The target was a DUF4864 domain-containing protein from Hahella, possibly a single domain of it.

Target sequence: MKLYHYCIWLSLTLAVPAVSAWGSEEEQIVERELIIDVIKTQIEAFRTDDVLTAFMQASPGVKRNLITAENFINMVRYHYTAVYRPQSVTYLEMEVAEPYRVQHLMIIGPEGYGWDAYFVMEQQSDGRWTIGGVHLVKRDDIPV

Starting nanobody, numbered sequentially along its chain: EVQLVESGGGLVQAGGSLRLSCVASGITSNQPWMAWYRQPPGNERDWVATIVARVRDYADSVKGRFTVSRDNAKNTLYLQMNSLEPEDTATYYCWDQNNGIWGQGTLVTVSS

Computed backbone of the complex, before any changes:
Amino acid sequence: MKLYHYCIWLSLTLAVPAVSAWGSEEEQIVERELIIDVIKTQIEAFRTDDVLTAFMQASPGVKRNLITAENFINMVRYHYTAVYRPQSVTYLEMEVAEPYRVQHLMIIGPEGYGWDAYFVMEQQSDGRWTIGGVHLVKRDDIPV
Amino acid sequence: EVQLVESGGGLVQAGGSLRLSCVASGITSNQPWMAWYRQPPGNERDWVATIVARVRDYADSVKGRFTVSRDNAKNTLYLQMNSLEPEDTATYYCWDQNNGIWGQGTLVTVSS
Repeated sequence: MKLYHYCIWLSLTLAVPAVSAWGSEEEQIVERELIIDVIKTQIEAFRTDDVLTAFMQASPGVKRNLITAENFINMVRYHYTAVYRPQSVTYLEMEVAEPYRVQHLMIIGPEGYGWDAYFVMEQQSDGRWTIGGVHLVKRDDIPV
Repeated sequence: EVQLVESGGGLVQAGGSLRLSCVASGITSNQPWMAWYRQPPGNERDWVATIVARVRDYADSVKGRFTVSRDNAKNTLYLQMNSLEPEDTATYYCWDQNNGIWGQGTLVTVSS
């Protein structure tokens, strides 16, 4: 009984270094889930024309620059149509760029074109993630 | 106060190369989203290149010729411009998206 018990404990102890690596990876997975929830909230708010909820997901810097939710939604309608009215959204990898996170999306826009969207995420002092901006890259989906 | 200062512009023959630098000062954190724009004489500012974390994106007119990069330790954004053409003549501006600020610009003149 003692030898069997010690052998089990030694095996678990030898796995501890792998657990340390997994702890950092698990933290990024939880963080990515929180970030995706913020992005989903904003995209759903656009879909339902809930302009105030969409604006609330934006960072303080974006809010200061645009001043009102009306200015914000007009900017999004004019320059970010794929995010405003997506046909589909796929959440891809997240990159760490301390203190920021960059969440990569693939978006099919309302005209059927594909876009890579890079959401630059800013964490506030209360721990909430906010959207600092979106860079869109149009995919070359038209064959030669 | 956050400031951007571009340098490295000048006169160059077609087919030549230049490296532009944009030094950021007064910034308290890394800025994952920076860009280069250019303003040809008598025209609007046109987008040239963007860096978002590790992602690099280029206008079609400069793809394969220009390379954006940065050194976070020096708070410096670079634009390596190769195979320059007369159409690349412009004032080149650095942009910091998160602070919403422009540099003062550096003039690039490409002669034939």

The structures and outcomes described here were all computed, with no binding measurements to back them.

The first candidate carried the replacement R54K in the nanobody's CDR2, and the modelled interface stayed about the same. The arginine had lain against target E95, forming a salt bridge through its side chain and a hydrogen bond through its backbone. Lysine kept the contact and the hydrogen bond but made no salt bridge, and binder V52 drew away from target V102. Since neither loss cost anything noticeable, the charge pair was probably contributing little. The starting design remained the current lead.

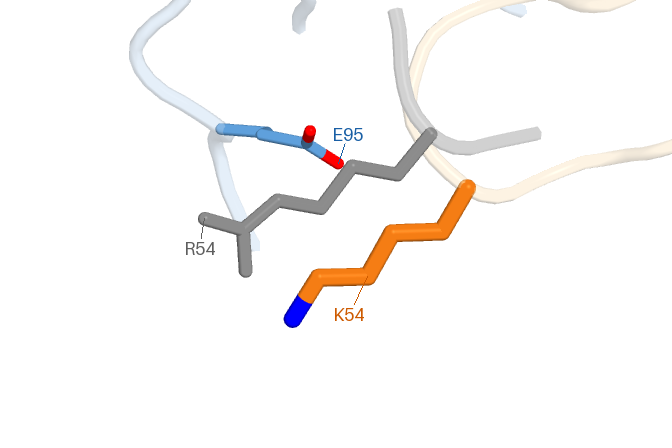
R54K is shown beside target E95, with the old side chain in gray, the new one in orange and target residues in blue. Only one of the repeated predictions is pictured each time, with dashes for its possible hydrogen bonds; the text goes by what most predictions agree on, which may be fewer bonds.

With V55F, also in CDR2, the modelled interface deteriorated sharply. Valine had rested against target Y118, whereas the phenylalanine version could not be placed reliably on the target. An aromatic ring can be a good partner for a tyrosine, but it needs room and a suitable angle of approach. The ring may have been too large here, though without a dependable structure that was only an inference. The lead kept its valine.

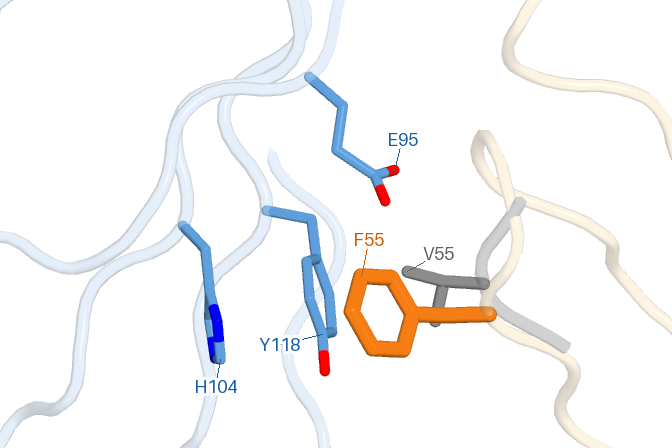
V55F is shown with target E95, H104 and Y118.

Replacing D57 with leucine in CDR2 (D57L) caused a large deterioration in the modelled interface. The aspartate had hydrogen-bonded to target H135 and touched V137, and after the replacement no trustworthy binding arrangement emerged. Leucine has roughly the branching shape of aspartate but cannot accept a hydrogen bond through its side chain. This suggested that the polar link to the histidine mattered more than any extra hydrophobic contact with V137 could. The candidate was set aside.

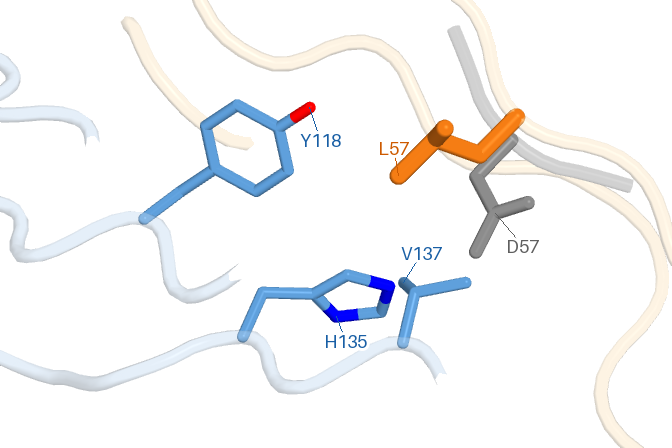
D57L is shown with target Y118, H135 and V137.

S29A, in CDR1, left the modelled interface essentially unchanged. The serine had only grazed target P99, and the alanine made no consistent contact with the target. Removing a hydroxyl group at the fringe of an interface often has little effect when that group has no hydrogen-bonding partner across it. With nothing gained, the current lead retained S29.

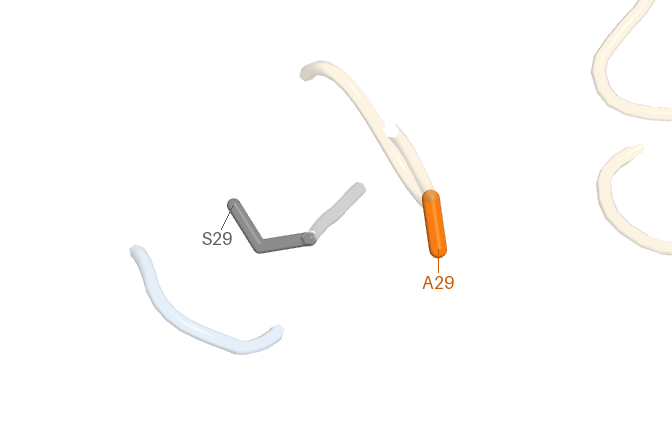
S29A is shown with the old binder laid onto the new pose, and no target residue is near enough to be drawn.

The modelled interface was much the same after N30G, one position further along CDR1. Asparagine had brushed the target loop at E98 and P99, along with Y100 just beyond it. Glycine stayed in faint contact with E98 and Y100, while the backbone hydrogen bond from binder R54 to target E95 disappeared. In this design the asparagine side chain seemed to be supplying little, and the replacement was not carried forward.

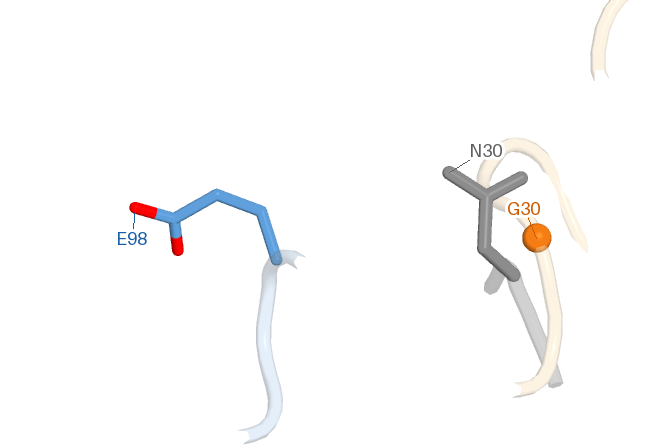
N30G is shown beside target E98.

A53G, in CDR2, improved the modelled interface. Alanine had pressed against target E95, whereas glycine only skimmed E95 and V102. The contacts alone did not explain the gain, since the position now touched the target more lightly. Perhaps a nonpolar methyl group had been an awkward neighbour for the charged glutamate, or perhaps the wider range of backbone angles open to glycine let the loop settle more comfortably. This candidate became the current lead.

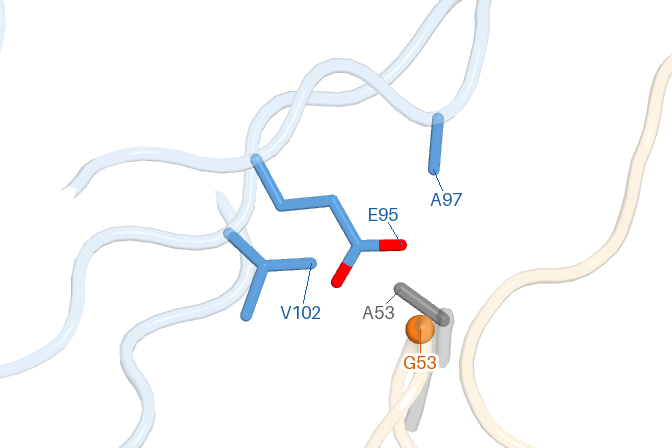
A53G is shown with target E95, A97 and V102.

When the same position received leucine (G53L), the modelled interface deteriorated. Leucine made firm contact with target E95 and V102, which glycine had hardly reached, and the surrounding contacts shifted. Binder Q31 gained contact and a hydrogen bond with target Y100, and binder P32 reached target A97. However, binder S29 left target P99, binder V52 left target V102, and binder N30 lost a hydrogen bond that it made in the lead to the backbone of target E98.

A bulky hydrophobic group beside E95 had apparently nudged both loops into a less favorable arrangement, so filling the space was no advantage. Glycine stayed.

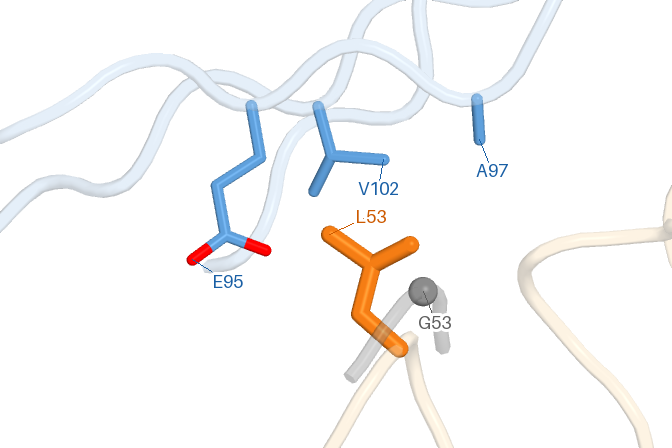
G53L is shown with target E95, A97 and V102.

The next candidate introduced P32I in CDR1, and the modelled interface improved. Proline had contacted only target Y100. Isoleucine preserved that contact and extended to A97 and V120, which, with the tyrosine ring, offered a largely nonpolar surface on the target's strands. A branched hydrocarbon side chain is well suited to covering such a patch, and this wider coverage was the likely source of the gain, although releasing proline's constraint on the backbone may also have helped. The current lead now held both A53G and P32I.

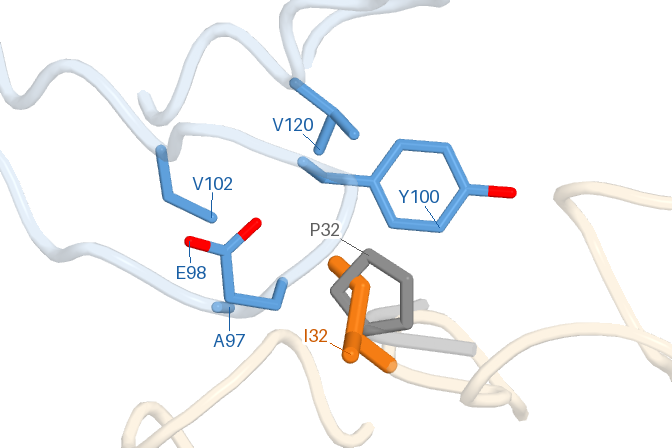
P32I is shown with target A97, E98, Y100, V102 and V120.

R54Y, in CDR2, brought a marked deterioration of the modelled interface. Locally little seemed different, because tyrosine lay against target E95 and made the backbone hydrogen bond just as arginine did in the lead. The losses came elsewhere, as binder I32 parted from target V120 and binder N98 from target Y100. Given that lysine had been tolerated, the position may have preferred a flexible, positively charged side chain near the glutamate, even without a salt bridge. A rigid ring could have shifted the whole binder slightly. Arginine was retained.

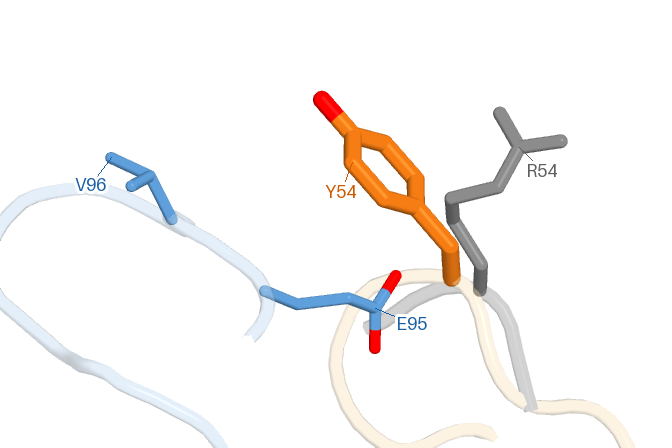
R54Y is shown with target E95 and V96.

Exchanging the CDR1 isoleucine for histidine (I32H) made the modelled interface deteriorate severely. Where isoleucine had covered target A97, Y100 and V120, histidine yielded no credible complex. Its flat, polar ring needs hydrogen-bonding partners when buried, and this patch probably offered few. Proline and isoleucine, both aliphatic, had each been accommodated, which pointed to a preference for hydrocarbon at this position. I32 remained in the current lead.

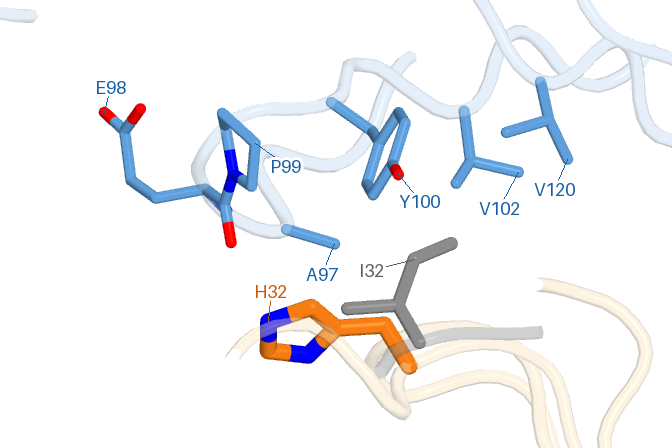
I32H is shown with target A97, E98, P99, Y100, V102 and V120.

The modelled interface deteriorated with V55T in CDR2. Threonine sat against target Y118 as valine had, so the pattern of contacts did not account for the difference. The two side chains are nearly the same shape, but threonine has a hydroxyl in place of one methyl group, and shielding that hydroxyl from water without a new hydrogen bond is usually costly. Taken with the phenylalanine result, this suggested a site that favored a side chain both compact and nonpolar. The replacement was dropped.

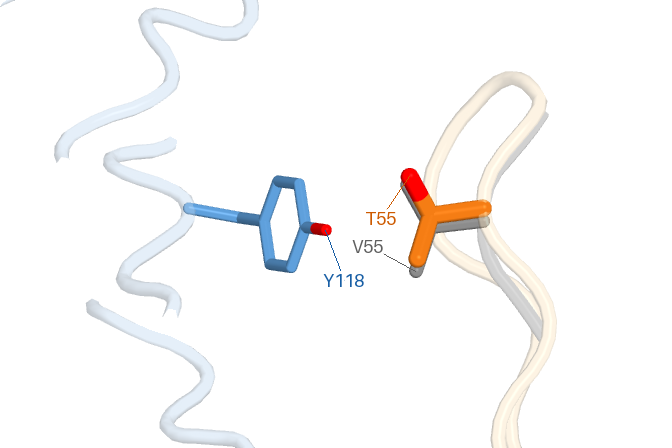
V55T is shown beside target Y118.

In CDR3, the replacement N98K led to a deterioration of the modelled interface. Asparagine had lain against target Y100, and lysine gave up that contact to form a salt bridge with target E122. Meanwhile binder I32 moved off target A97 and onto V102, and binder V52 lost its contact with target V102. Salt bridges near a protein's surface compete with water and often yield little net benefit. This one apparently failed to make up for leaving the tyrosine and disturbing the nearby packing, and the lead was unchanged.

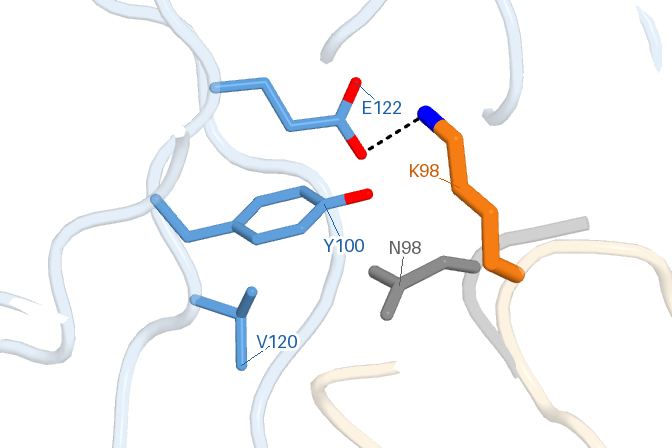
N98K is shown with target Y100, V120 and E122.

For T50L, in CDR2, the modelled interface deteriorated greatly. Both threonine and leucine touched target H135, but with leucine present, binder V52 lost its own contact with that histidine. In CDR1, I32 came away from target V120 and S29 from target P99, although N30 gained contact with target P99 and Y100. The binder's W33, T50, V52 and D57 all gathered around H135 in the lead, so a longer side chain may have crowded the group and displaced its neighbours. Losing the threonine hydroxyl could also have played a part. T50 was kept.

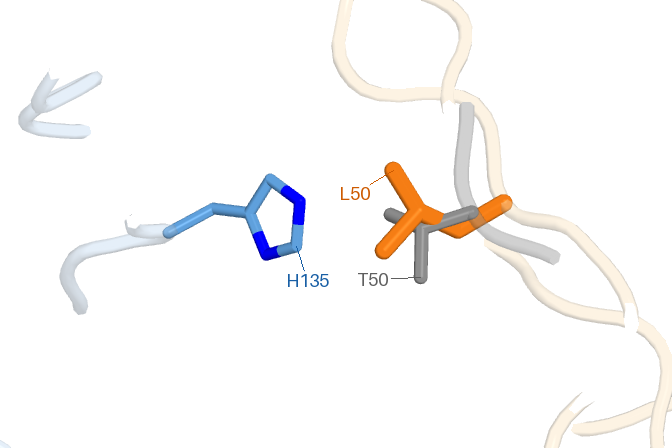
T50L is shown beside target H135.

G53S, in CDR2, made no appreciable difference to the modelled interface. Glycine had been only just in touch with target E95, and serine formed a hydrogen bond to it. At the same time, binder R54 lost its backbone hydrogen bond to that glutamate and binder I32 lost contact with target V120, so gains and losses may have cancelled. Serine matched glycine while alanine and leucine had both fared less well, suggesting that polarity mattered here alongside size. The current lead continued with glycine.

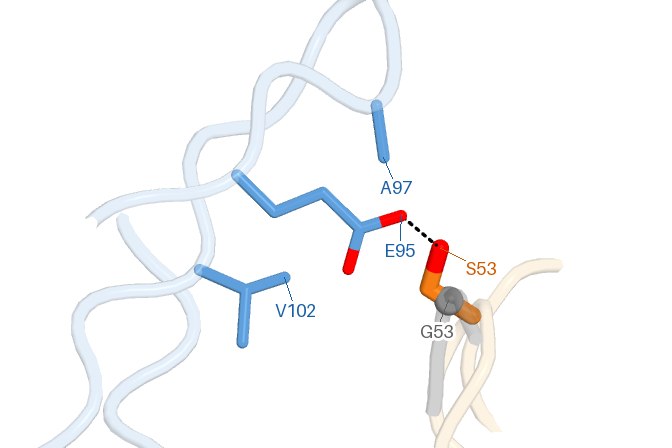
G53S is shown with target E95, A97 and V102.

Putting arginine in place of the CDR1 tryptophan (W33R) caused the modelled interface to deteriorate. The broad indole ring had spread over target V120, G133, V134 and H135. Arginine still reached V120 and G133 and added a hydrogen bond to the backbone of G132, but it no longer covered V134 or H135. Binder S29 and N30 gained hydrogen bonds to target Y100, while N30 lost its bond to the target's E98 backbone. Binder I32 also left target A97, and binder N98 left Y100.

A glycine in a strand leaves a shallow, open surface on which a flat ring can lie. The new hydrogen bonds were seemingly a poor exchange for that fit, and tryptophan stayed.

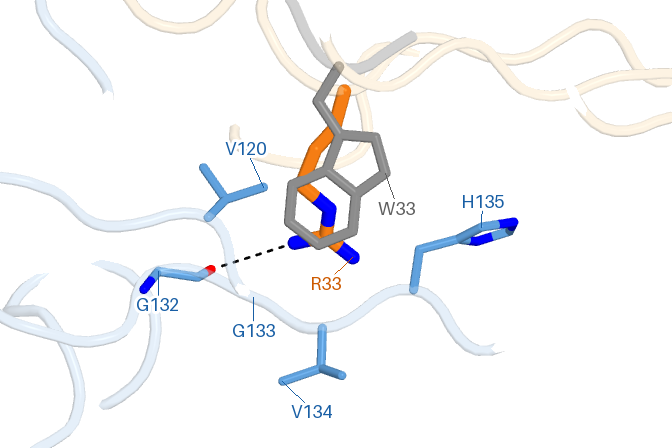
W33R is shown with target V120, G132, G133, V134 and H135.

With N98L in CDR3, the modelled interface improved. Asparagine had touched only target Y100, whereas leucine lay against Y100, V120 and G132. Binder I32 shifted from target V120 to V102, so the two aliphatic residues now shared the nonpolar surface between them. Lysine at this position had reached for a charge and abandoned the tyrosine, while leucine stayed with it and covered more of its surroundings. Hydrophobic burial therefore seemed the more useful role for this residue. N98L joined A53G and P32I in the current lead.

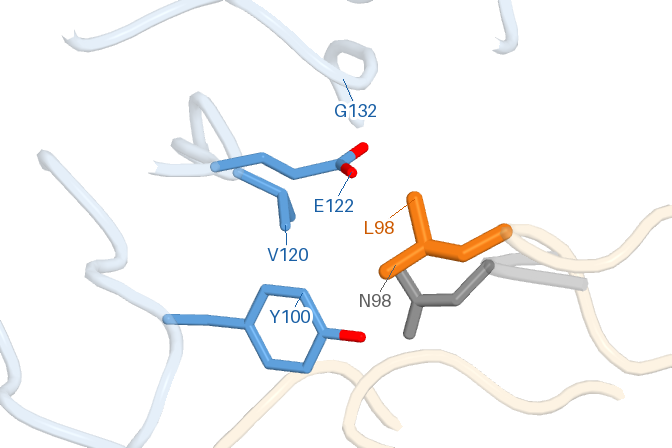
N98L is shown with target Y100, V120, E122 and G132.

V52E, in CDR2, was followed by a steep deterioration in the modelled interface. Valine had sat against target H135, and the glutamate version had no binding arrangement that could be relied on. Although a glutamate can pair with histidine, this position also faced target V102, Y118 and V120. Burying a negative charge among those side chains would probably have cost more than such a pairing could return. The candidate was not taken further.

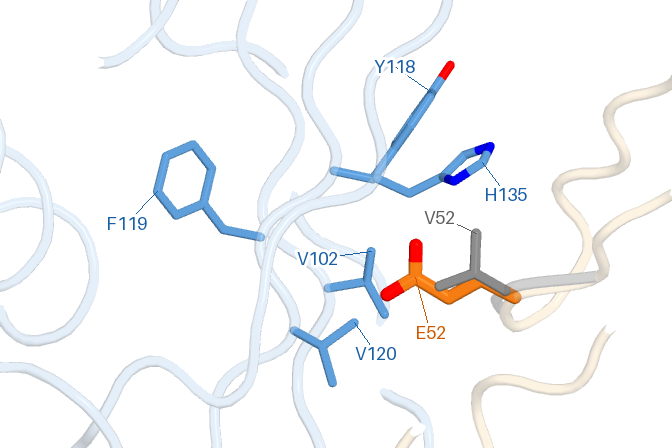
V52E is shown laid onto the earlier design's pose, with target V102, Y118, F119, V120 and H135.

After V52L at the same CDR2 position, the modelled interface held roughly level. Leucine traded valine's contact with target H135 for contacts with V102, Y118 and V120, while binder I32 lost its hold on target V102. The packing appeared to have been redistributed with no net benefit. Together with the glutamate result, this implied that the site allowed some variation in size as long as the side chain was nonpolar. The lead kept V52.

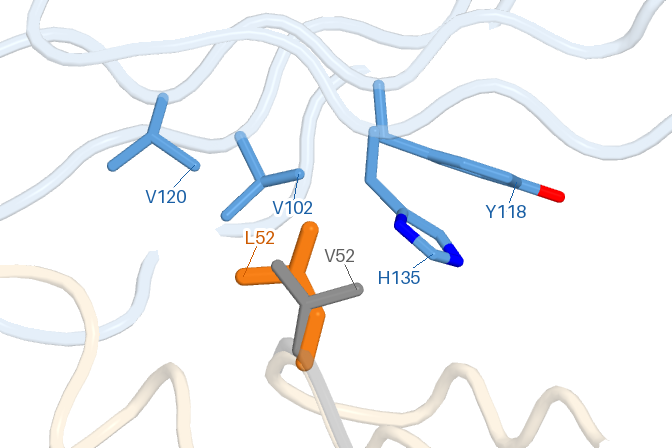
V52L is shown with target V102, Y118, V120 and H135.

The best design overall was thus the one carrying P32I, A53G and N98L. Its modelled interface was greatly improved over that of the starting nanobody and was predicted with confidence.

Final sequence: EVQLVESGGGLVQAGGSLRLSCVASGITSNQIWMAWYRQPPGNERDWVATIVGRVRDYADSVKGRFTVSRDNAKNTLYLQMNSLEPEDTATYYCWDQLNGIWGQGTLVTVSS

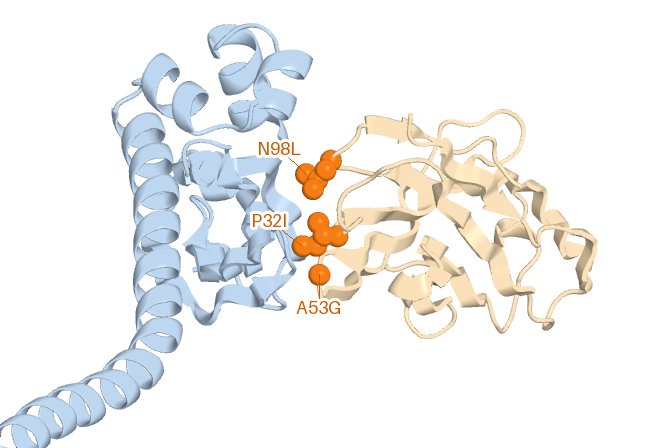
The whole final complex is shown with the target in pale blue, the binder in pale orange and the side chains that differ from the start as orange spheres.

Taken together, the predictions favored a binder that covered the nonpolar face of the target's strands with well-fitted hydrophobic side chains. Isoleucine at binder position 32 lay over target A97, Y100 and V102, and leucine at 98 over Y100, V120 and G132. Tryptophan at 33 supplied a broad, flat surface for the target's V120 and G133 to H135. Around target H135, the preferred binder residues were a small threonine at 50, valine or leucine at 52, and a hydrogen-bonding aspartate at 57. Target Y118 was best met by a compact, nonpolar valine at 55. Near target E95, the predictions favored glycine or serine at 53 and a flexible, basic residue at 54, while binder positions 29 and 30 tolerated the smaller residues tried.

The changes to avoid, by these predictions, were polar or charged side chains at binder positions 32, 33, 52, 55 and 98, added hydrophobic bulk at 50, 53 and 55, an aromatic ring at 54, and loss of the hydrogen-bond acceptor at 57. A new salt bridge or hydrogen bond was never enough to improve the modelled interface when existing nonpolar contacts were given up along the way.